Mutating a nanobody against a bacterial CENP-V/GFA domain-containing protein

The target was a bacterial CENP-V/GFA domain-containing protein: MSDLEGGCACGSVRYKITQPPIAVGVCHCRQCQYSSGGGPNYVALAPRTAFELTKGYPKGFKSAGGSGSDVERVFCPECGTPLYSDPASMPFLAVKVGSLDDPSALSPAMHIWTAEAPPWHQMTPGLPAFPQGPPG

The starting nanobody, numbered sequentially rather than by an antibody scheme, was: QVQLVESGGGLVQAGGSLRLSCAASGSISSIFGMGWYRQAPGKQRDFLAVIASGGNTDYADSVKGRFTISRDNAKNTAYLQMNSLKVEDTAVYYCAAFDLSGDFDDYWGQGTQVTVSS

Computed backbone of the complex, before any changes:
Amino acid sequence: MSDLEGGCACGSVRYKITQPPIAVGVCHCRQCQYSSGGGPNYVALAPRTAFELTKGYPKGFKSAGGSGSDVERVFCPECGTPLYSDPASMPFLAVKVGSLDDPSALSPAMHIWTAEAPPWHQMTPGLPAFPQGPPG
Amino acid sequence: QVQLVESGGGLVQAGGSLRLSCAASGSISSIFGMGWYRQAPGKQRDFLAVIASGGNTDYADSVKGRFTISRDNAKNTAYLQMNSLKVEDTAVYYCAAFDLSGDFDDYWGQGTQVTVSS
């Protein structure tokens, strides 16, 4: 796979992803709606060993997840572009697909947490959609 | 709300194999994926393997080619097949489950001891 490259809108923060994501999907949960400004979160799970910051210093907002594990929501401090979430106990980063240079290089495979979607969140025709997590 | 119970640990000779199991119960419809970690005495918990929805996997470099994660969705059970075991694989092995909601919940088992003798 060619490396995927991305960053913030202003160019101050850059990154690359050197291995295929573990999963690519659309999450409709309420927290993802807050973090996406009303839309779902279009997310790619990138292995930690495959993710590199190549320019700049992003800023993180730390919070505890539902289990108490730390999650850092990372963004560009110069322009506000959300870049990824960093769940400290997991082997991946949850990269926002909209921060890739070419978002069409990835295709979401499913919609999850649709039970929390407002009626105006449209699901992609032909993709599986699950009320919470997928069956497996 | 998700409970995880590991089994299959024990004593094994170097070069041998062992299969660990992790059964999930409770609010299992929220789970996106499962993984295995280990912790040796005095060390931090190390990631070993993860299996996500759709069967995609990732492994720590230290176990690639020797360990295989798999999942039986009908039984809500994850497995770790460990081959070519080494003395340095001695540790408590932990199962984890995670969901991808924005709160990003993870759930952990109590662990199972694996001891590799030379």
């Amino acid at each position: 796979m060619s490396d995927l490259e991305g960053g913030c809108a202003c160019g101050s923060v850059r990154y690359k992803i050197t291995q295929p994501p573990i999963a690519v999907g659309v999450c409709h949960c309420r927290q993802c709606q807050y973090s996406s400004g009303g839309g779902p979160n279009y997310v790619a799970l990138a292995p930690r060993t495959a993710f590199e910051l190549t320019k700049g210093y992003p800023k993180g907002f730390k919070s505890a997840g539902g289990s108490g594990s730390d999650v850092e929501r990372v963004f560009c401090p110069e322009c506000g572009t959300p870049l990824y979430s960093d769940p400290a106990s997991m082997p991946f980063l949850a990269v926002k697909v909209g921060s890739l240079d070419d978002p069409s290089a990835l295709s979401p495979a499913m919609h999850i947490w649709t039970a929390e979607a407002p009626p105006w969140h449209q699901m992609t025709p032909g993709l599986p959609a699950f009320p919470q997590g997928p069956p497996g | 709300q998700v409970q995880l119970v590991e089994s299959g640990g024990g004593l094994v000779q170097a070069g041998g194999s062992l299969r660990l199991s992790c059964a999930a119960s409770g609010s299992i419809s929220s789970i996106f994926g499962m993984g295995w970690y280990r912790q040796a005495p005095g060390k931090q918990r190390d990631f070993l393997a993860v299996i996500a929805s759709g069967g995609n996997t990732d492994y720590a470099d230290s176990v690639k080619g020797r360990f295989t994660i798999s999942r039986d969705n009908a039984k809500n059970t994850a497995y770790l097949q460990m081959n070519s075991l080494k003395v340095e694989d001695t540790a408590v092995y932990y199962c984890a489950a995670f969901d991808l909601s924005g709160d990003f919940d993870d759930y952990w088992g109590q662990g199972t001891q694996v001891t590799v003798s030379s």

All structures and changes in binding described here were computed, and none was measured.

Trial 1 introduced I31D, F104N and D105S, and predicted affinity decreased sharply. In the starting binder, Phe104 of CDR3 lay against the target's Val71, Pro87, Met90 and Phe92, while Asp105 hydrogen-bonded to the target backbone at Gly66 and Ser67. The variant could not be placed reliably. Asparagine probably suited that hydrophobic patch poorly, though its effect was not isolated.

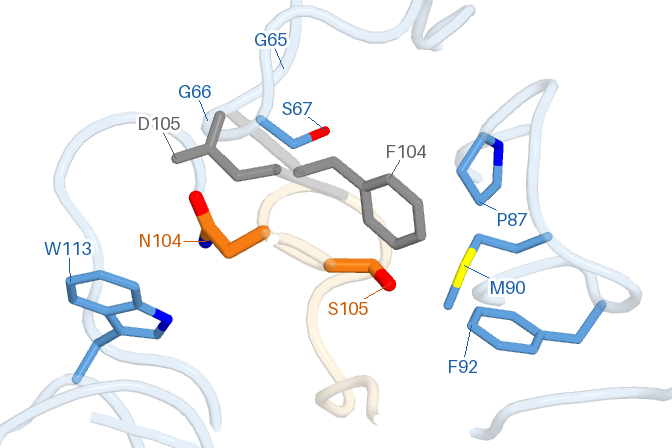
F104N and D105S near target Gly66, Ser67, Pro87, Met90 and Phe92, with old side chains gray, new ones orange and target residues blue. Here and below, any dashes link polar atoms that lie close in one sampled model; the discussion ignores those that don't recur across predictions.

Trial 2 combined S53W, D58H and L100V, giving a better predicted binder that became the current lead. In CDR2, Trp53 reached beyond target Pro134 to Met110 and Phe130, and His58 touched target Ile22 as well as Pro47. The shorter Val100 kept target Leu45 and Phe92 but lost Ile112. Covering more nonpolar surface with CDR2 may have outweighed that loss.

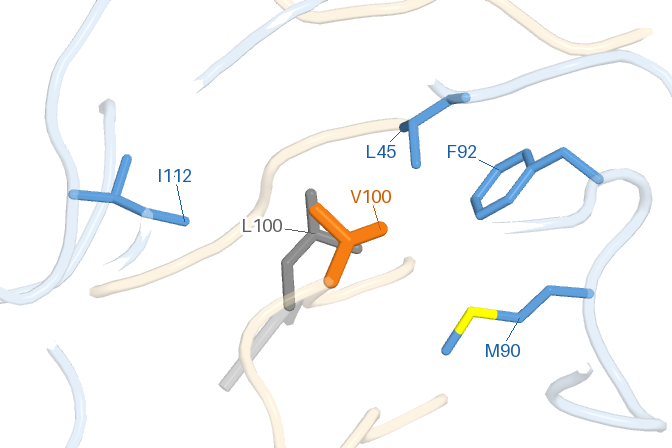
L100V beside target Leu45, Met90, Phe92 and Ile112.

With G102L, F104A and D105T in trial 3, predicted binding was greatly reduced. Ala104 retained only Met90 of the target patch that the phenyl ring had covered, and Thr105 lacked the aspartate's hydrogen bonds. Leu102 reached target Gln31 and Cys32, apparently without compensating.

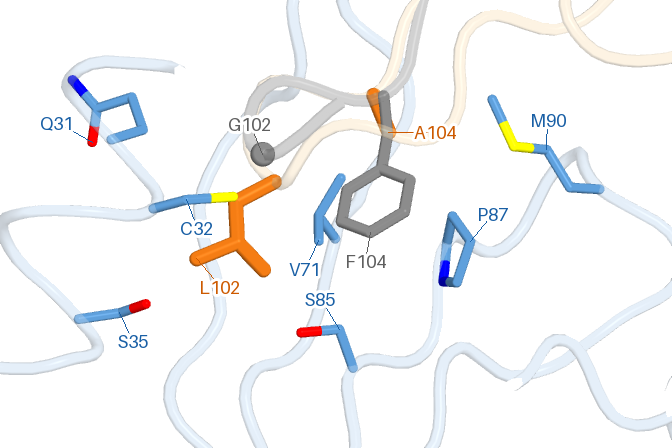
F104A and G102L with target Gln31, Cys32, Val71, Pro87 and Met90.

Trial 4 made G54L and D103N; predicted affinity increased, and both were kept. Gly54 had lacked a steady partner, whereas leucine rested against target Met110. Asn103 preserved the backbone hydrogen bond to target Gly66. The added hydrophobic contact offered the simplest explanation, although removing a negative charge may also have helped.

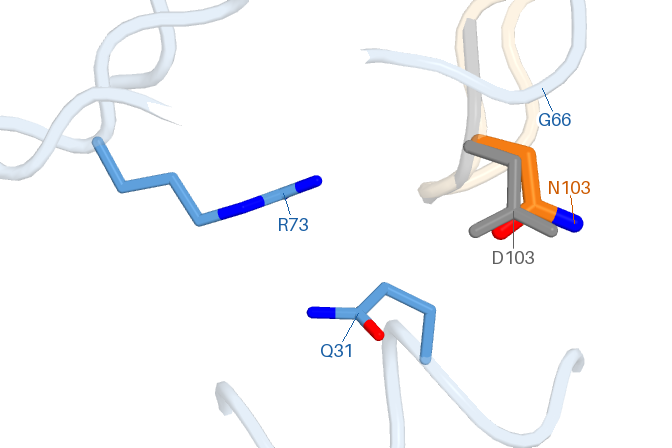
D103N near target Gln31, Gly66 and Arg73.

In trial 5, I31D, F98S and D106G were together predicted to be very harmful, and no reliable complex emerged. Phe98 had covered target Met90 and Pro91, and Asp106 had hydrogen-bonded to target Ser67, Ser69 and Ser89. Removing both side chains, while adding a charge near target Pro134, plausibly cost too much.

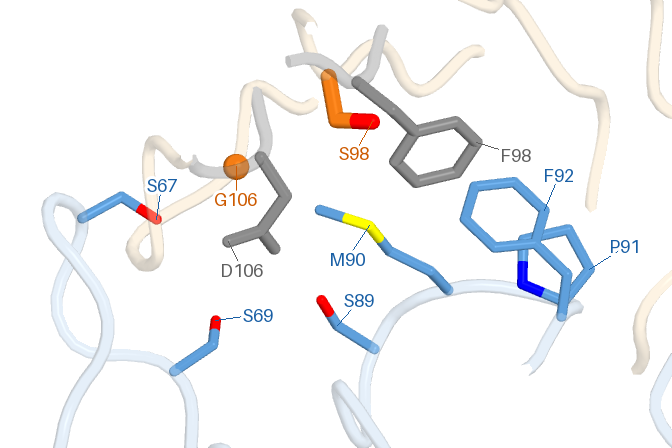
D106G and F98S, overlaid on the earlier design's pose, with target Ser67, Ser69, Ser89, Met90 and Pro91.

Trial 6, D99E with D106A, left predicted binding about unchanged and was not adopted. Ala106 gave up the bonds to the target serines, while Glu99 made fuller contact with target Trp113 and new hydrogen bonds appeared elsewhere. Either those gains compensated or the serine bonds contributed little.

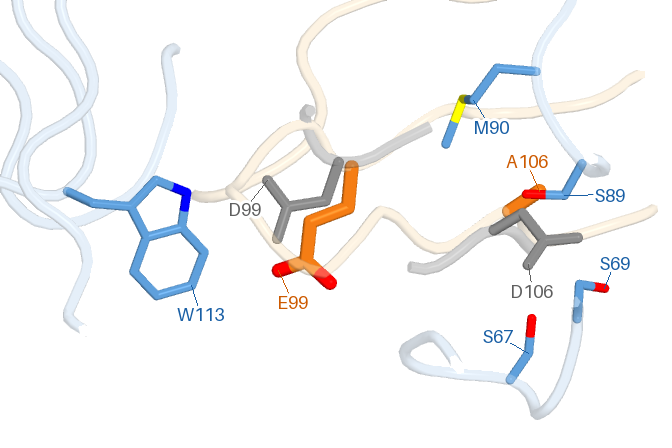
D106A and D99E with target Ser67, Ser69, Ser89 and Trp113.

Trial 7 paired S101P with D106S and gave a poorer predicted binder. Ser101 had sat against target Cys29 and Trp113; proline instead met Leu45 and Ile112, with a backbone hydrogen bond to Trp113. Ser106 bonded only to target Ser89. Since alanine had been tolerated at 106, proline reshaping CDR3 seemed the likelier cause.

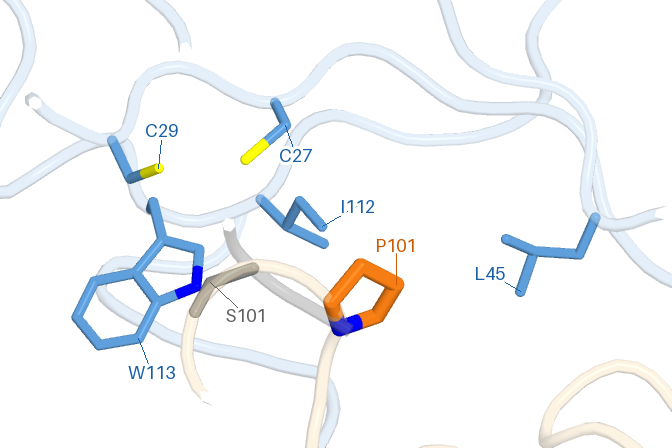
S101P among target Cys29, Leu45, Ile112 and Trp113.

The trial 8 variant, carrying H58Y, F98I and D105R, was predicted to bind much more weakly. Tyr58 gained a hydrogen bond to target Thr49, Ile98 traded target Pro91 for Phe92, and Arg105 touched target Gly66 without the aspartate's hydrogen bonds. The binder's Phe32 and Asn56 also lost contacts. Losing the flat ring at 98 was one possible cause.

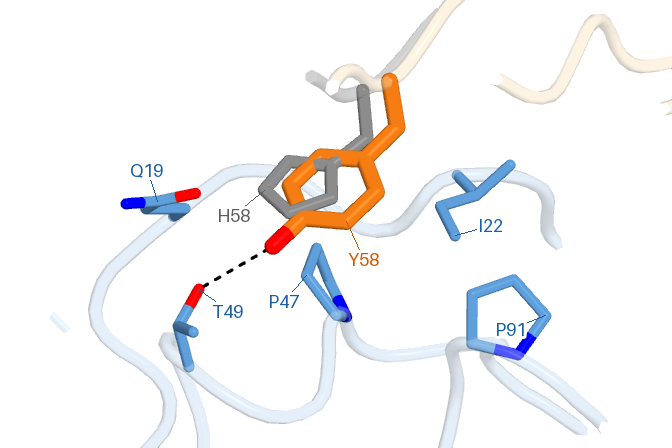
H58Y near target Ile22, Pro47 and Thr49.

Trial 9 tried W53I, T57F and G102L, and predicted affinity fell steeply. Ile53 lost the tryptophan's contact with target Pro135, and Phe57 only grazed target Ile22, as threonine had. Leu102 settled against target Cys29 and Trp113 while the binder's Ser101 lost Cys29, suggesting crowding in the loop.

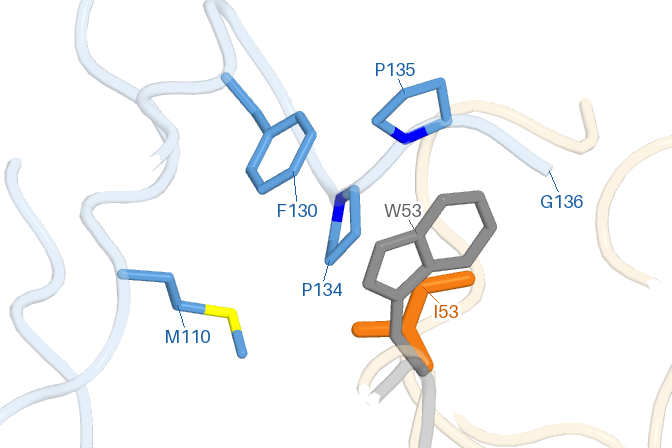
W53I beside target Met110, Pro134 and Pro135.

In trial 10, G33I, F98Y and D105R improved predicted binding, and this variant became the current lead. Ile33 in CDR1 reached target Leu45 and Phe92, where glycine had made no steady contact. Tyr98 kept an aromatic ring against target Met90 and Pro91 and added Phe92. Arg105 again gave up hydrogen bonds, so fuller hydrophobic packing plausibly drove the gain. D105R had now appeared in variants with opposite outcomes, showing the risk of judging one mutation by its group.

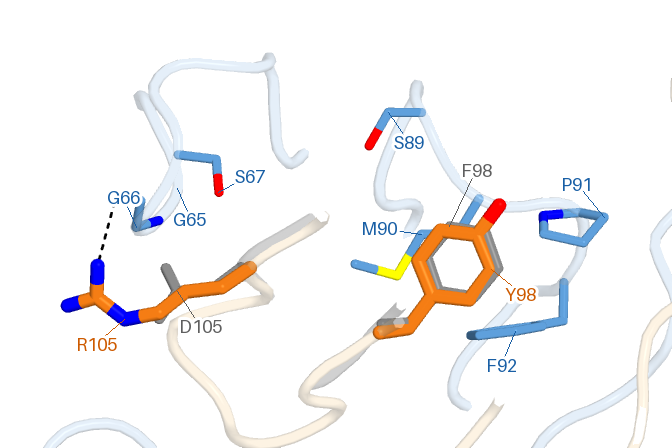
F98Y and D105R with target Gly66, Ser67, Met90, Pro91 and Phe92.

Trial 11 brought S29E, Y98T and G102F, and predicted binding was reduced. Glu29 lost the serine's hydrogen bond to target Gln132, and Thr98 held target Met90 but not Pro91 or Phe92. Phe102 spread across target Gln31, Cys32, Ser35 and Arg73, yet the extra contact did not rescue the variant.

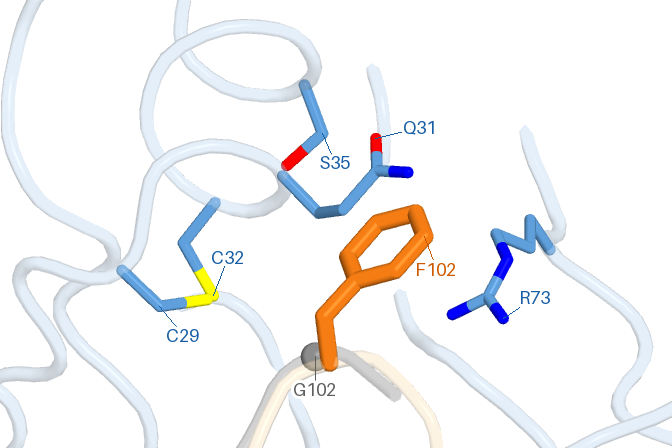
G102F near target Gln31, Cys32, Ser35 and Arg73.

L54I, G102Y and R105D made a far poorer predicted binder in trial 12. Ile54 scarcely reached target Met110, while Asp105 recovered its original hydrogen bonds. Tyr102 leaned on target Cys29 and Gln31, and the binder lost both the Ser101 contact with Cys29 and a hydrogen bond from Asp99 to target Trp113. Bulk at 102 may again have disturbed its neighbors.

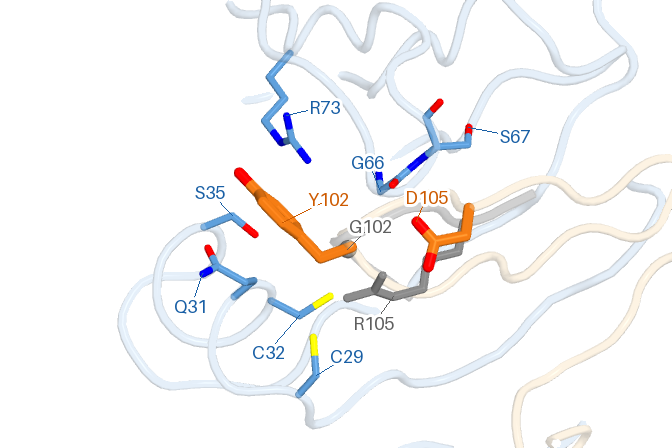
G102Y and R105D with target Cys29, Gln31, Gly66, Ser67 and Arg73.

For trial 13, the set of S29P, S101D and G102N was predicted to be harmful. Pro29 lost a hydrogen bond to target Gln132, but Asn102 added bonds to target Gln31 and Arg73, and Asp101 bonded to target Trp113 in place of the binder's Asp99. The contacts did not clearly explain the decline; new polar bonds may not have repaid the cost of shedding water.

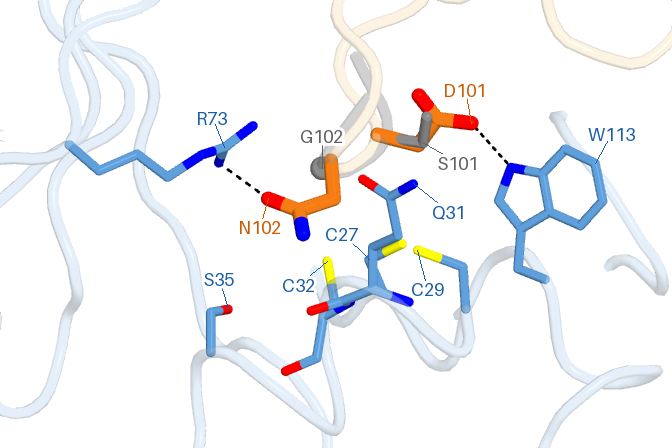
G102N and S101D near target Gln31, Cys32, Arg73 and Trp113.

Trial 14 made N56G and S101Y, and predicted affinity decreased. Gly56 largely let go of target Ile22. Tyr101 exchanged target Cys29 for Ile112, and the hydrogen bonds from the binder's Asp99 and Gly102 to target Trp113 and Arg73 disappeared. The ring probably did not fit without rearranging CDR3.

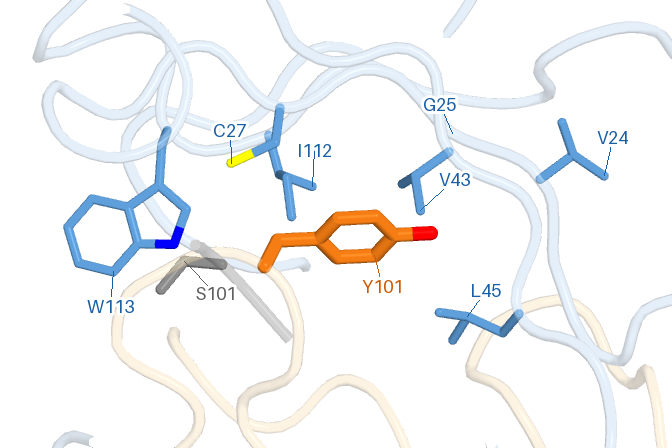
S101Y among target Cys27, Leu45, Ile112 and Trp113.

In trial 15, D99T and V100I were predicted to be harmless, but the current lead stayed. Thr99 lost the hydrogen bond to target Trp113, while Ile100 made one through its backbone and also reached target Ile112. Gains and losses seemed to cancel.

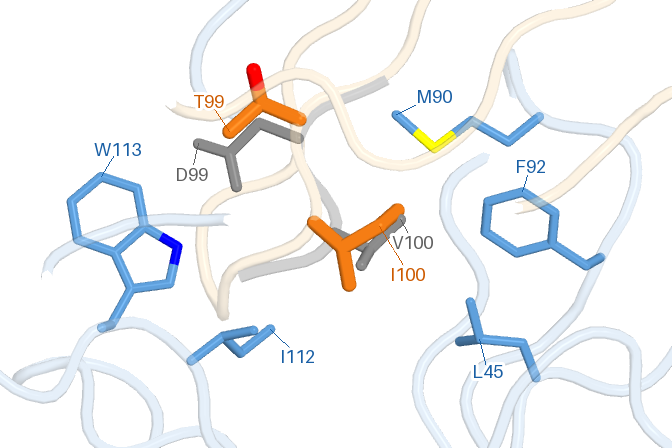
V100I and D99T with target Leu45, Phe92, Ile112 and Trp113.

Trial 16 combined Y98R, S101D and N103Q, and predicted binding was severely reduced. There was no dependable model of the complex to inspect. Putting a charge where Tyr98 had covered target Met90, Pro91 and Phe92 was a likely problem, and aspartate at 101 may have added to it.

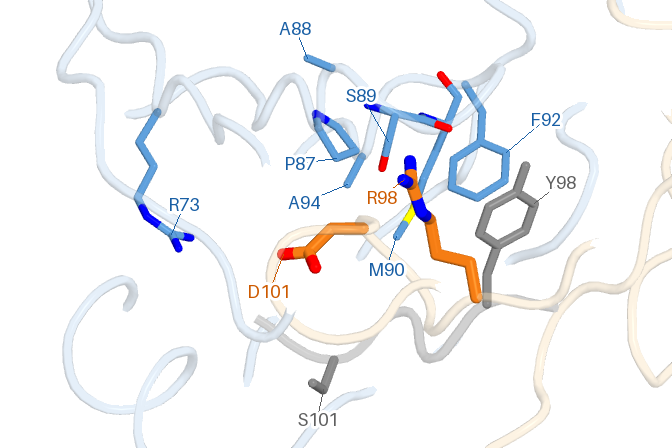
S101D and Y98R, overlaid on the earlier design's pose, with target Arg73, Pro87, Met90 and Phe92.

With L54I and N103R in trial 17, predicted binding was essentially unchanged, and neither was kept. Arg103 maintained the backbone bond to target Gly66 and added a salt bridge to target Glu116, perhaps offsetting Ile54's looser contact with target Met110. This made L54I a less likely explanation for trial 12.

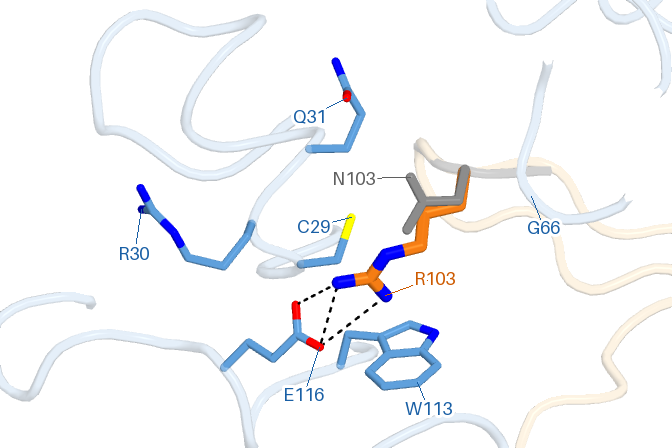
N103R near target Gln31, Gly66 and Glu116.

The best design overall came from trial 10 and was predicted to bind far more tightly than the start. It carried G33I, S53W, G54L, D58H, F98Y, L100V, D103N and D105R: QVQLVESGGGLVQAGGSLRLSCAASGSISSIFIMGWYRQAPGKQRDFLAVIAWLGNTHYADSVKGRFTISRDNAKNTAYLQMNSLKVEDTAVYYCAAYDVSGNFRDYWGQGTQVTVSS

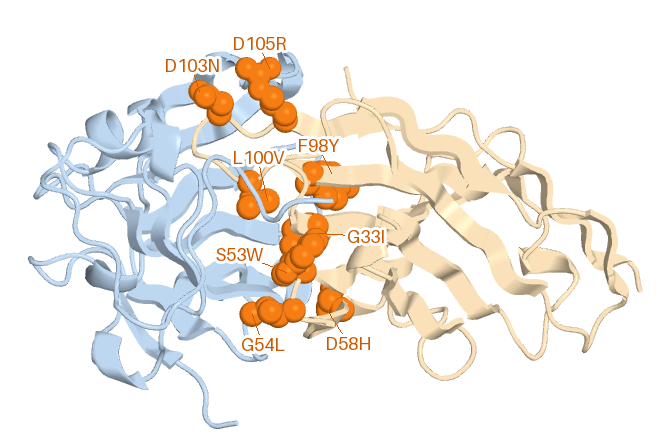
The final complex, with the target pale blue, the binder pale orange and side chains that differ from the start as orange spheres.

Overall, the predictions favored broad coverage of this target's hydrophobic surface. That meant Phe104 against target Val71, Pro87 and Met90, and an aromatic residue at 98 over target Met90, Pro91 and Phe92. Aliphatic side chains at 33 and 100 suited target Leu45 and Phe92. In CDR2, Trp53 and Leu54 covered target Pro134, Pro135 and Met110, while His58 met target Ile22 and Pro47. Because mutations came in groups, these individual preferences remained inferences.

Within CDR3, the predictions favored a small Ser101 beside target Cys29 and Trp113, followed by Gly102 with its backbone bond to target Arg73. Binder positions 99, 103, 105 and 106 accepted some change. The things to avoid were removing the rings at 98 and 104 and enlarging 101 or 102: every variant that did so was a poorer predicted binder, even when the new side chain added contacts.